The target is the damage-inducible protein DinB from Bacillales.

Target sequence: MTHYAKNMYDFHAWANQTLINRLKELPEGVYEQEVQSVFPTVAKVLEHIYMVDQSWLLILQGMDMQAAMDETWQQEKKITGKSLEEVEQLYAEMVEQFRAFLSQEEDLERRIVLDNPYTRVRDTSLAEIIMQVVNHGTYHRGNITAMLRQMGYPSVMTEYALYWYTN

Starting binder: MTYVERVRERENSEVMDELLDKLEAGLGAEELDRLAASPSFVSNVKWAKMYDLDVVEVIRKAN

Here is the predicted structure of the unmutated complex.
Amino acid sequence: MTHYAKNMYDFHAWANQTLINRLKELPEGVYEQEVQSVFPTVAKVLEHIYMVDQSWLLILQGMDMQAAMDETWQQEKKITGKSLEEVEQLYAEMVEQFRAFLSQEEDLERRIVLDNPYTRVRDTSLAEIIMQVVNHGTYHRGNITAMLRQMGYPSVMTEYALYWYTN
Amino acid sequence: MTYVERVRERENSEVMDELLDKLEAGLGAEELDRLAASPSFVSNVKWAKMYDLDVVEVIRKAN
């Protein structure tokens, strides 16, 4: 039986790619156009989603939370300042890594302990971490939608219910 | 060299530089430099970013 979190990760990957495809349809300068928002550009939002996803992937793979965060920050330049095409490729590579992890994992209900300054100690399932990845991505794709509207461009629908009819 | 300048040089990070700029705007240069002397400062900034928190508020509450 396919675990629900695996389907939600596939949604997350589809939603990110769908938004990237929309960005490729827009004028070249839109990706890096400055807008007065919580992020200065759409590029910065996609870079942020990527870095946070990477941190969670390392944690899922067994890395301590602090170490995963530090590793991600050491590799910041792999994603920051890159073209939309390069960002698309990096997202595709990360999806492959997530899918490899999910295909190997026999029990997504197994629990690990997260220890960080905001929760201190939390007994957390792998599935819960996947849901955090999906929820975080959804939050920021909403930011991108709003930013595009501020710039005068229609975005694209990446709501979960739409995914049911495209896959 | 100020503690903030040491952080910028050591981290060599566009994301960290953006967060330090926000912190300077919110706290002022003198107060920020005092807080940057803490061994937990960089880690607290990184956690604020990971959880999408207001970095100025996080650093104020840490002290």

All structures and changes in binding described here are predictions, and none has been measured.

What happens with threonine in place of Met16, a residue in the binder's second helix that rests against the target's Trp73?

Result: Predicted binding is greatly reduced, and the starting design remains the baseline. The variant cannot be placed reliably on the target. Threonine is short and branched near the backbone, so it may both fall short of the ring and unsettle the helix.

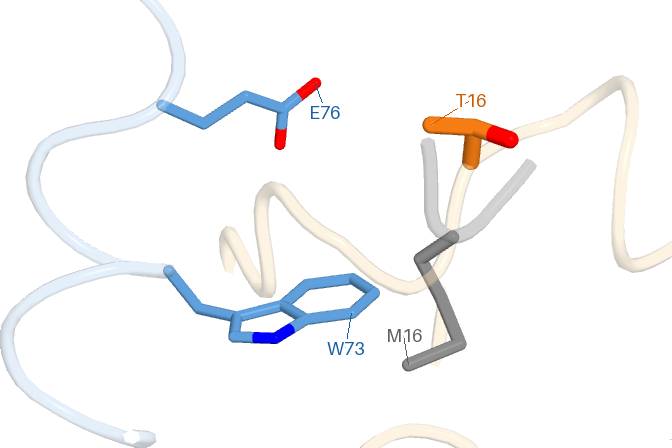
Threonine (orange) in place of Met16 (gray), overlaid on the earlier design's pose, with target Trp73 and Glu76 (blue). In every panel, a dashed line is a polar contact in that particular model; the text counts only contacts that most of the models share.

Ala48, in the binder's fourth helix, only grazes the target's Tyr118. How does methionine fare in its place?

Result: The variant is inferior by the score, and its position on the target is uncertain. There may be too little room here for a long side chain.

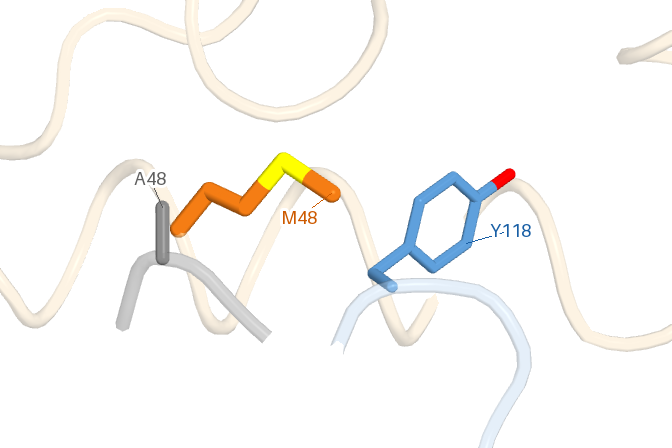
Methionine in place of Ala48, with target Tyr118.

The binder's loop residue Ser13 hydrogen-bonds to target Glu76, while Lys46, in the fourth helix, lies against target Met69 and Trp73. What about tyrosine in place of Ser13 together with phenylalanine in place of Lys46?

Result: The pair is predicted to impair binding severely, and no dependable complex emerges. A lost hydrogen bond or an ill-fitting rigid ring could be responsible, but the two mutations cannot be judged separately.

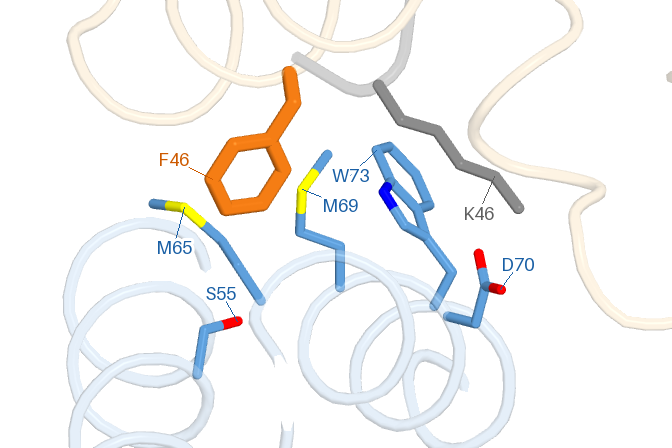
Phenylalanine in place of Lys46, with target Met69, Asp70 and Trp73.

From a binder loop, Asp52 hydrogen-bonds to the target's His48, His136 and His140. What follows from alanine in place of Asp52, with serine in place of Ala48 at the edge of target Tyr118?

Result: Predicted binding falls sharply, leaving the docking unresolved. Alanine cannot accept side-chain hydrogen bonds from the histidines, which is a plausible cause, though the serine may contribute.

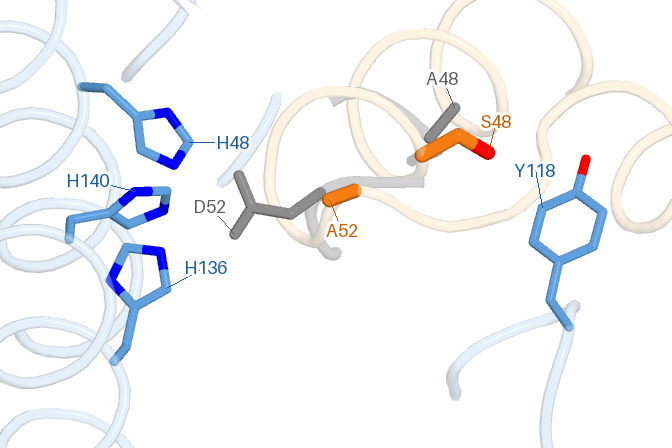
Alanine in place of Asp52 and serine in place of Ala48, with target His48, Tyr118, His136 and His140.

Asn44, in the binder's fourth helix, has no consistent contact with the target. What does tyrosine do in its place?

Result: Predicted binding is improved, and this variant becomes the baseline. The new ring lies against target Pro117, although binder Tyr51 stops packing against target Asn116. Aromatic rings pair well with proline, which probably accounts for the gain.

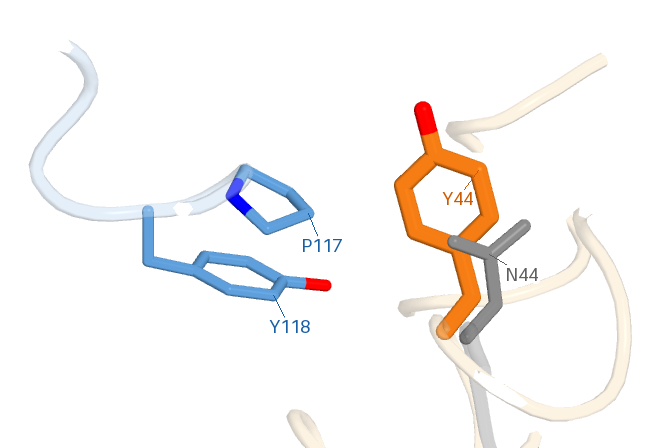
Tyrosine in place of Asn44, with target Pro117 and Tyr118.

Binder Lys46 now forms a salt bridge with target Asp70 besides touching Met69 and Trp73. Along the same helix, Tyr51 hydrogen-bonds to target Asn116 and leans on Tyr118. How does arginine in place of Lys46, with leucine in place of Tyr51, compare?

Result: Predicted binding is reduced. Arginine keeps the lysine's partners, but leucine scarcely reaches the tyrosine's. Binder Ser43 also loses its hydrogen bond to target Gln66. These losses appear to outweigh some extra packing by binder Met50.

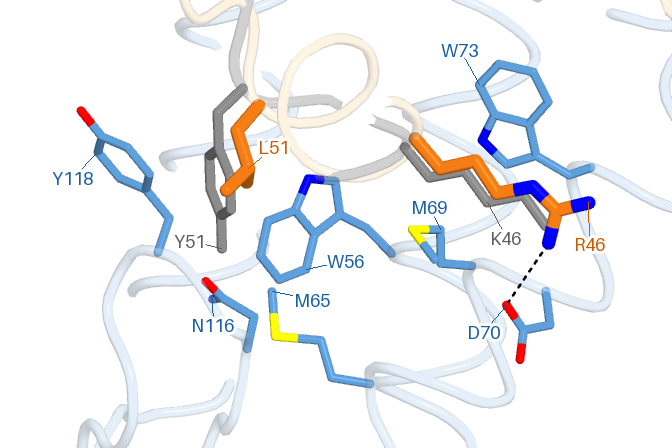
Arginine in place of Lys46 and leucine in place of Tyr51, with target Asp70, Trp73, Asn116 and Tyr118.

How does the target's Trp73 take to an aromatic neighbour, with tyrosine in place of the binder's Met16?

Result: This variant is far inferior by the score and has no trustworthy placement. Since both threonine and tyrosine fare badly, the site may need methionine's slender, flexible, nonpolar chain.

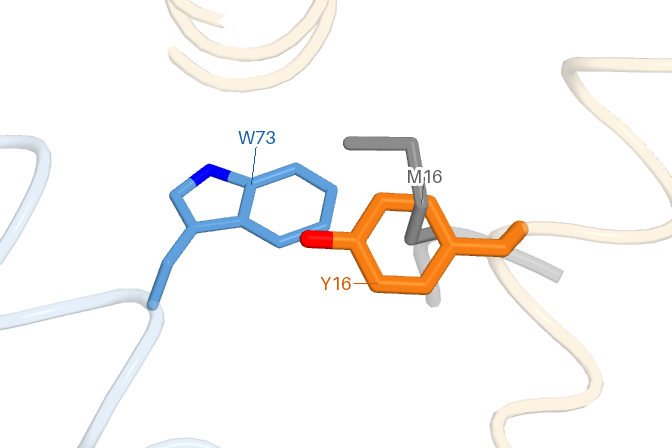
Tyrosine in place of Met16, with target Trp73.

Lys49, in the binder's fourth helix, sits against target His48 and Trp73. What comes of phenylalanine in its place?

Result: The mutation is predicted to improve binding and joins the baseline. Phenylalanine keeps both partners and adds target Met51. Elsewhere, among other shifts, binder Tyr44 reaches target Tyr118 and binder Met16 leaves Trp73. A ring probably suits this largely nonpolar patch better than a charge does.

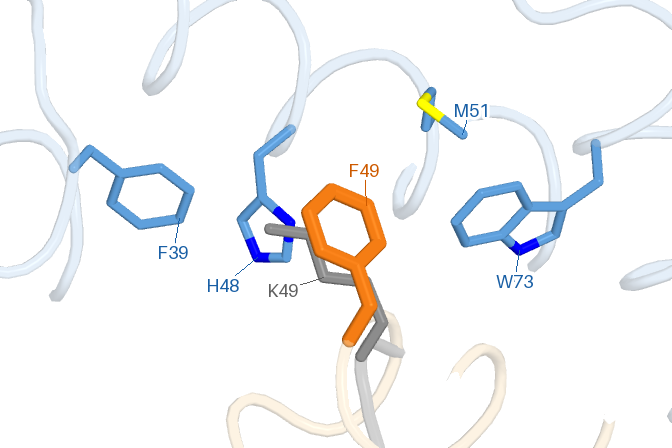
Phenylalanine in place of Lys49, with target Phe39, His48, Met51 and Trp73.

Next door, binder Met50 nestles against target Val52, Met69 and Trp73. What is the effect of leucine in its place?

Result: Predicted binding is reduced. Leucine retains those contacts and adds target Met51 and Thr72, but binder Tyr51 loses its hold on target Asn116 and Tyr118. The branched side chain may shift the binder, gaining contacts on one side at a greater cost on the other.

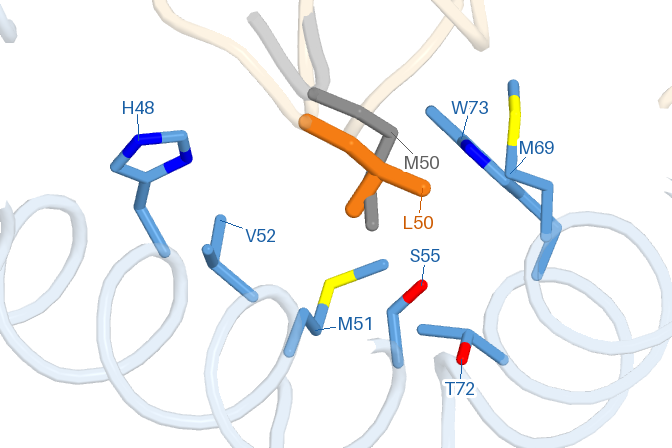
Leucine in place of Met50, with target Met51, Val52, Met69, Thr72 and Trp73.

With Phe49 present, binder Lys46 touches target Met69 and Trp73, and binder Tyr51 engages target Asn116 and Tyr118. What do arginine in place of Lys46 and leucine in place of Tyr51 do in this setting?

Result: Predicted binding is essentially unchanged, and the pair is not kept. Arginine matches the lysine's contacts, while leucine loses Asn116 but packs against Tyr118. That packing may explain why the same mutations cost less than before.

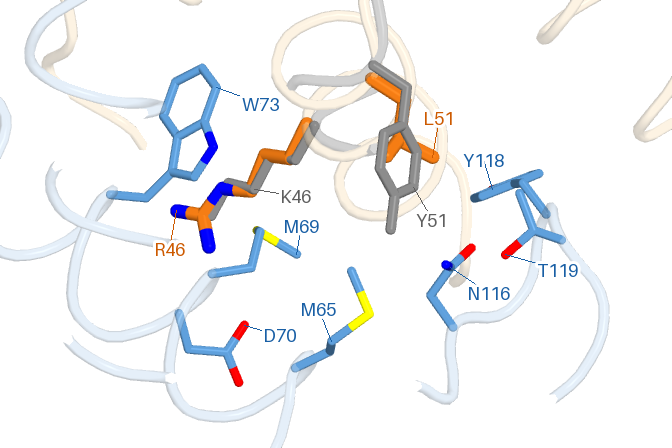
Leucine in place of Tyr51 and arginine in place of Lys46, with target Met69, Trp73, Asn116 and Tyr118.

In the binder's fourth helix, Ser43 brushes target Gln66 and Met69. Binder Trp47 spreads across target Met65, Gln66, Met69, Asn116, Pro117 and Tyr118, and hydrogen-bonds to Gln66. What happens with glutamate in place of Ser43 and valine in place of Trp47?

Result: The variant is superior by the score, and both mutations are carried forward. Glutamate lies against Gln66 and Pro117, while valine keeps only Met69 and Asn116. Binder Met16 and Leu19 regain target Trp73, and binder Tyr44 regains Pro117, though binder Met50 loses some packing. Removing the bulky ring may let its neighbours settle, but neither mutation can be credited alone.

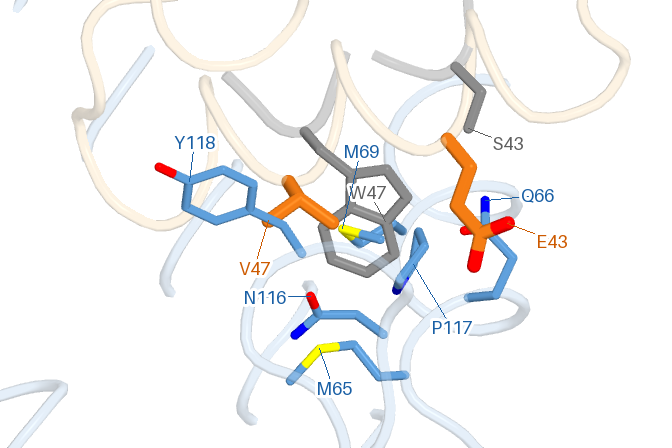
Valine in place of Trp47 and glutamate in place of Ser43, with target Gln66, Met69, Asn116 and Pro117.

Binder Ser13 and the backbone of Glu14, in the second helix, both hydrogen-bond to target Glu76. Glu14 also forms a salt bridge with target Lys44, while sitting near Glu76's like charge. What about tyrosine in place of Ser13 and asparagine in place of Glu14?

Result: Together they are predicted to impair binding. Both new residues merely skim target Lys77, and asparagine hardly reaches Glu76. Losing the polar links probably costs more than easing the repulsion gains.

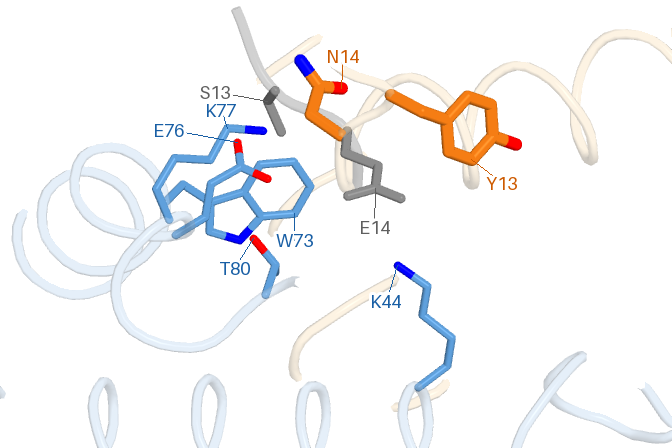
Asparagine in place of Glu14 and tyrosine in place of Ser13, with target Lys44, Glu76 and Lys77.

Binder Tyr44 covers target Pro117 and Tyr118. How does leucine perform in its place?

Result: Predicted binding is about the same, and tyrosine stays. Leucine meets both partners, suggesting that nonpolar bulk matters here more than an aromatic ring.

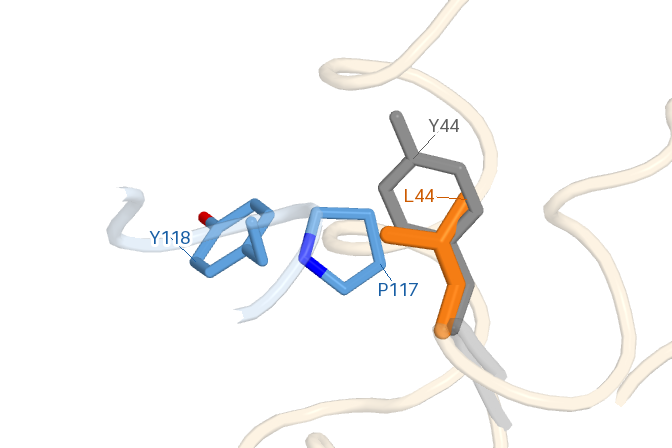
Leucine in place of Tyr44, with target Pro117 and Tyr118.

Binder Phe49 contacts target His48, Met51, Val52 and Trp73. What does an added hydroxyl do, with tyrosine in place of Phe49?

Result: The variant is roughly level with the baseline by the score and is not adopted. Tyrosine gains a hydrogen bond to His48 and gives up Val52, changes that may cancel.

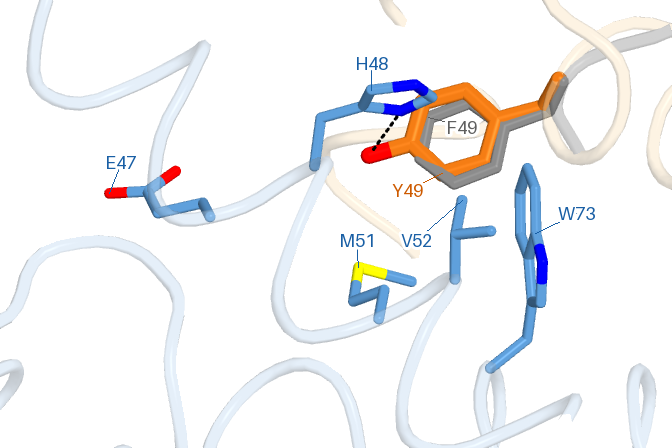
Tyrosine in place of Phe49, with target His48, Met51, Val52 and Trp73.

Binder Glu14 pairs with target Lys44 but lies close to target Glu76. What follows from reversing its charge, with arginine in place of Glu14?

Result: Predicted binding hardly moves, so glutamate remains. Arginine forms a salt bridge with target Glu47 instead, touches Thr80 and preserves the backbone hydrogen bond to Glu76. One charge pair seems to substitute for the other.

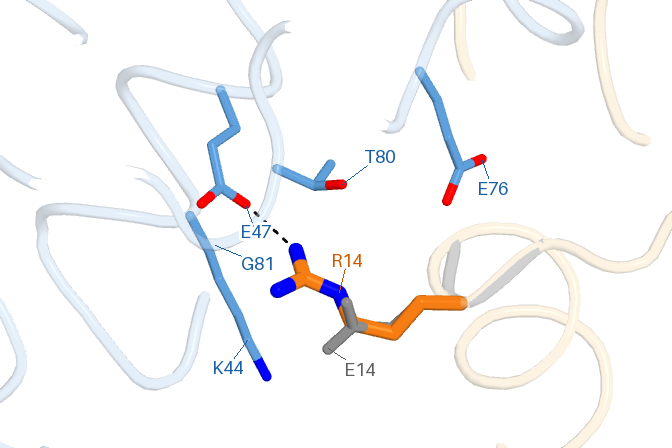
Arginine in place of Glu14, with target Lys44, Glu47, Glu76 and Thr80.

Binder Ser13 still hydrogen-bonds to target Glu76, and binder Lys46 lies along target Met69 and Trp73 while pairing with Asp70. How do arginine in place of Ser13 and leucine in place of Lys46 fare?

Result: Predicted binding is greatly reduced, with no reliable arrangement to inspect. Leucine cannot make the salt bridge, and arginine may not fit where serine does, but the cause remains open.

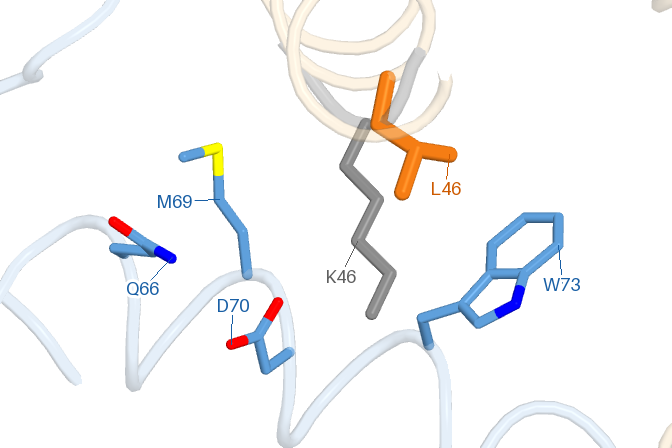
Leucine in place of Lys46, with target Gln66, Met69, Asp70 and Trp73.

In this baseline, binder Tyr51 rests on target Trp56 and Met65, and binder Phe49 on target His48, Met51, Val52 and Trp73. What if they trade side chains, with tyrosine in place of Phe49 and phenylalanine in place of Tyr51?

Result: Predicted binding is effectively unchanged, and the baseline stands. Tyr49 again hydrogen-bonds to His48 and loses Val52, while Phe51 keeps both partners. The hydroxyl at position 51 appears dispensable here.

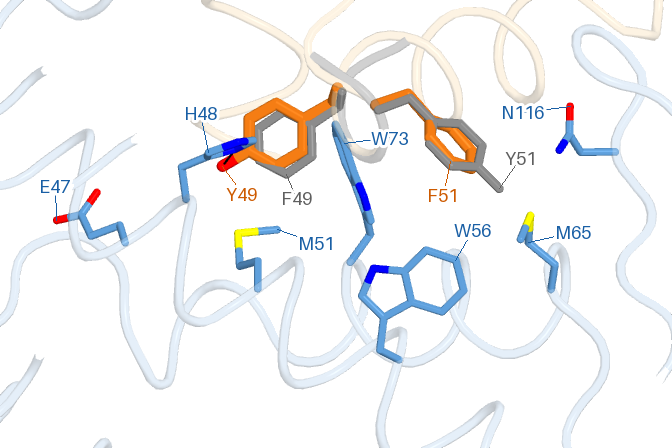
Tyrosine in place of Phe49 and phenylalanine in place of Tyr51, with target His48, Trp56, Met65 and Trp73.

The best design overall carries glutamate in place of Ser43, tyrosine in place of Asn44, valine in place of Trp47 and phenylalanine in place of Lys49. Its predicted binding is greatly improved over the start, and its interface is modelled with confidence.

Final binder: MTYVERVRERENSEVMDELLDKLEAGLGAEELDRLAASPSFVEYVKVAFMYDLDVVEVIRKAN

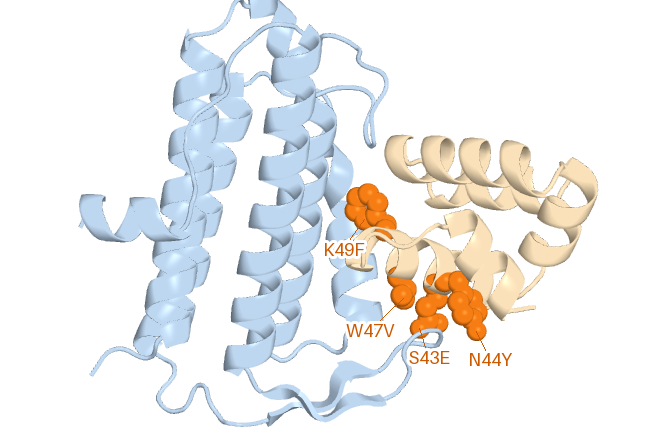
The final complex, with the target pale blue, the binder pale orange and the mutated side chains as orange spheres.

What, then, does DinB want from a binder? The predictions favor a largely nonpolar face on the fourth helix: an aromatic ring at 49 against target His48, Met51 and Trp73, tyrosine or leucine at 44 over target Pro117 and Tyr118, and methionine at 50. Tyrosine or phenylalanine serves at 51, where leucine's showing depends on context. Glu43 and Val47 are favored as a pair, and Met16 is preferred where the second helix meets Trp73.

Around this core, the favored designs keep their polar links: binder Asp52 to the target's histidines, Lys46 to target Asp70, and Ser13 to target Glu76, although these positions are varied only in double mutations. Position 14 accepts glutamate or arginine, each finding an opposite charge. The predictions argue against threonine or tyrosine at 16, methionine at 48, leucine at 50, and combinations that strip away the polar links.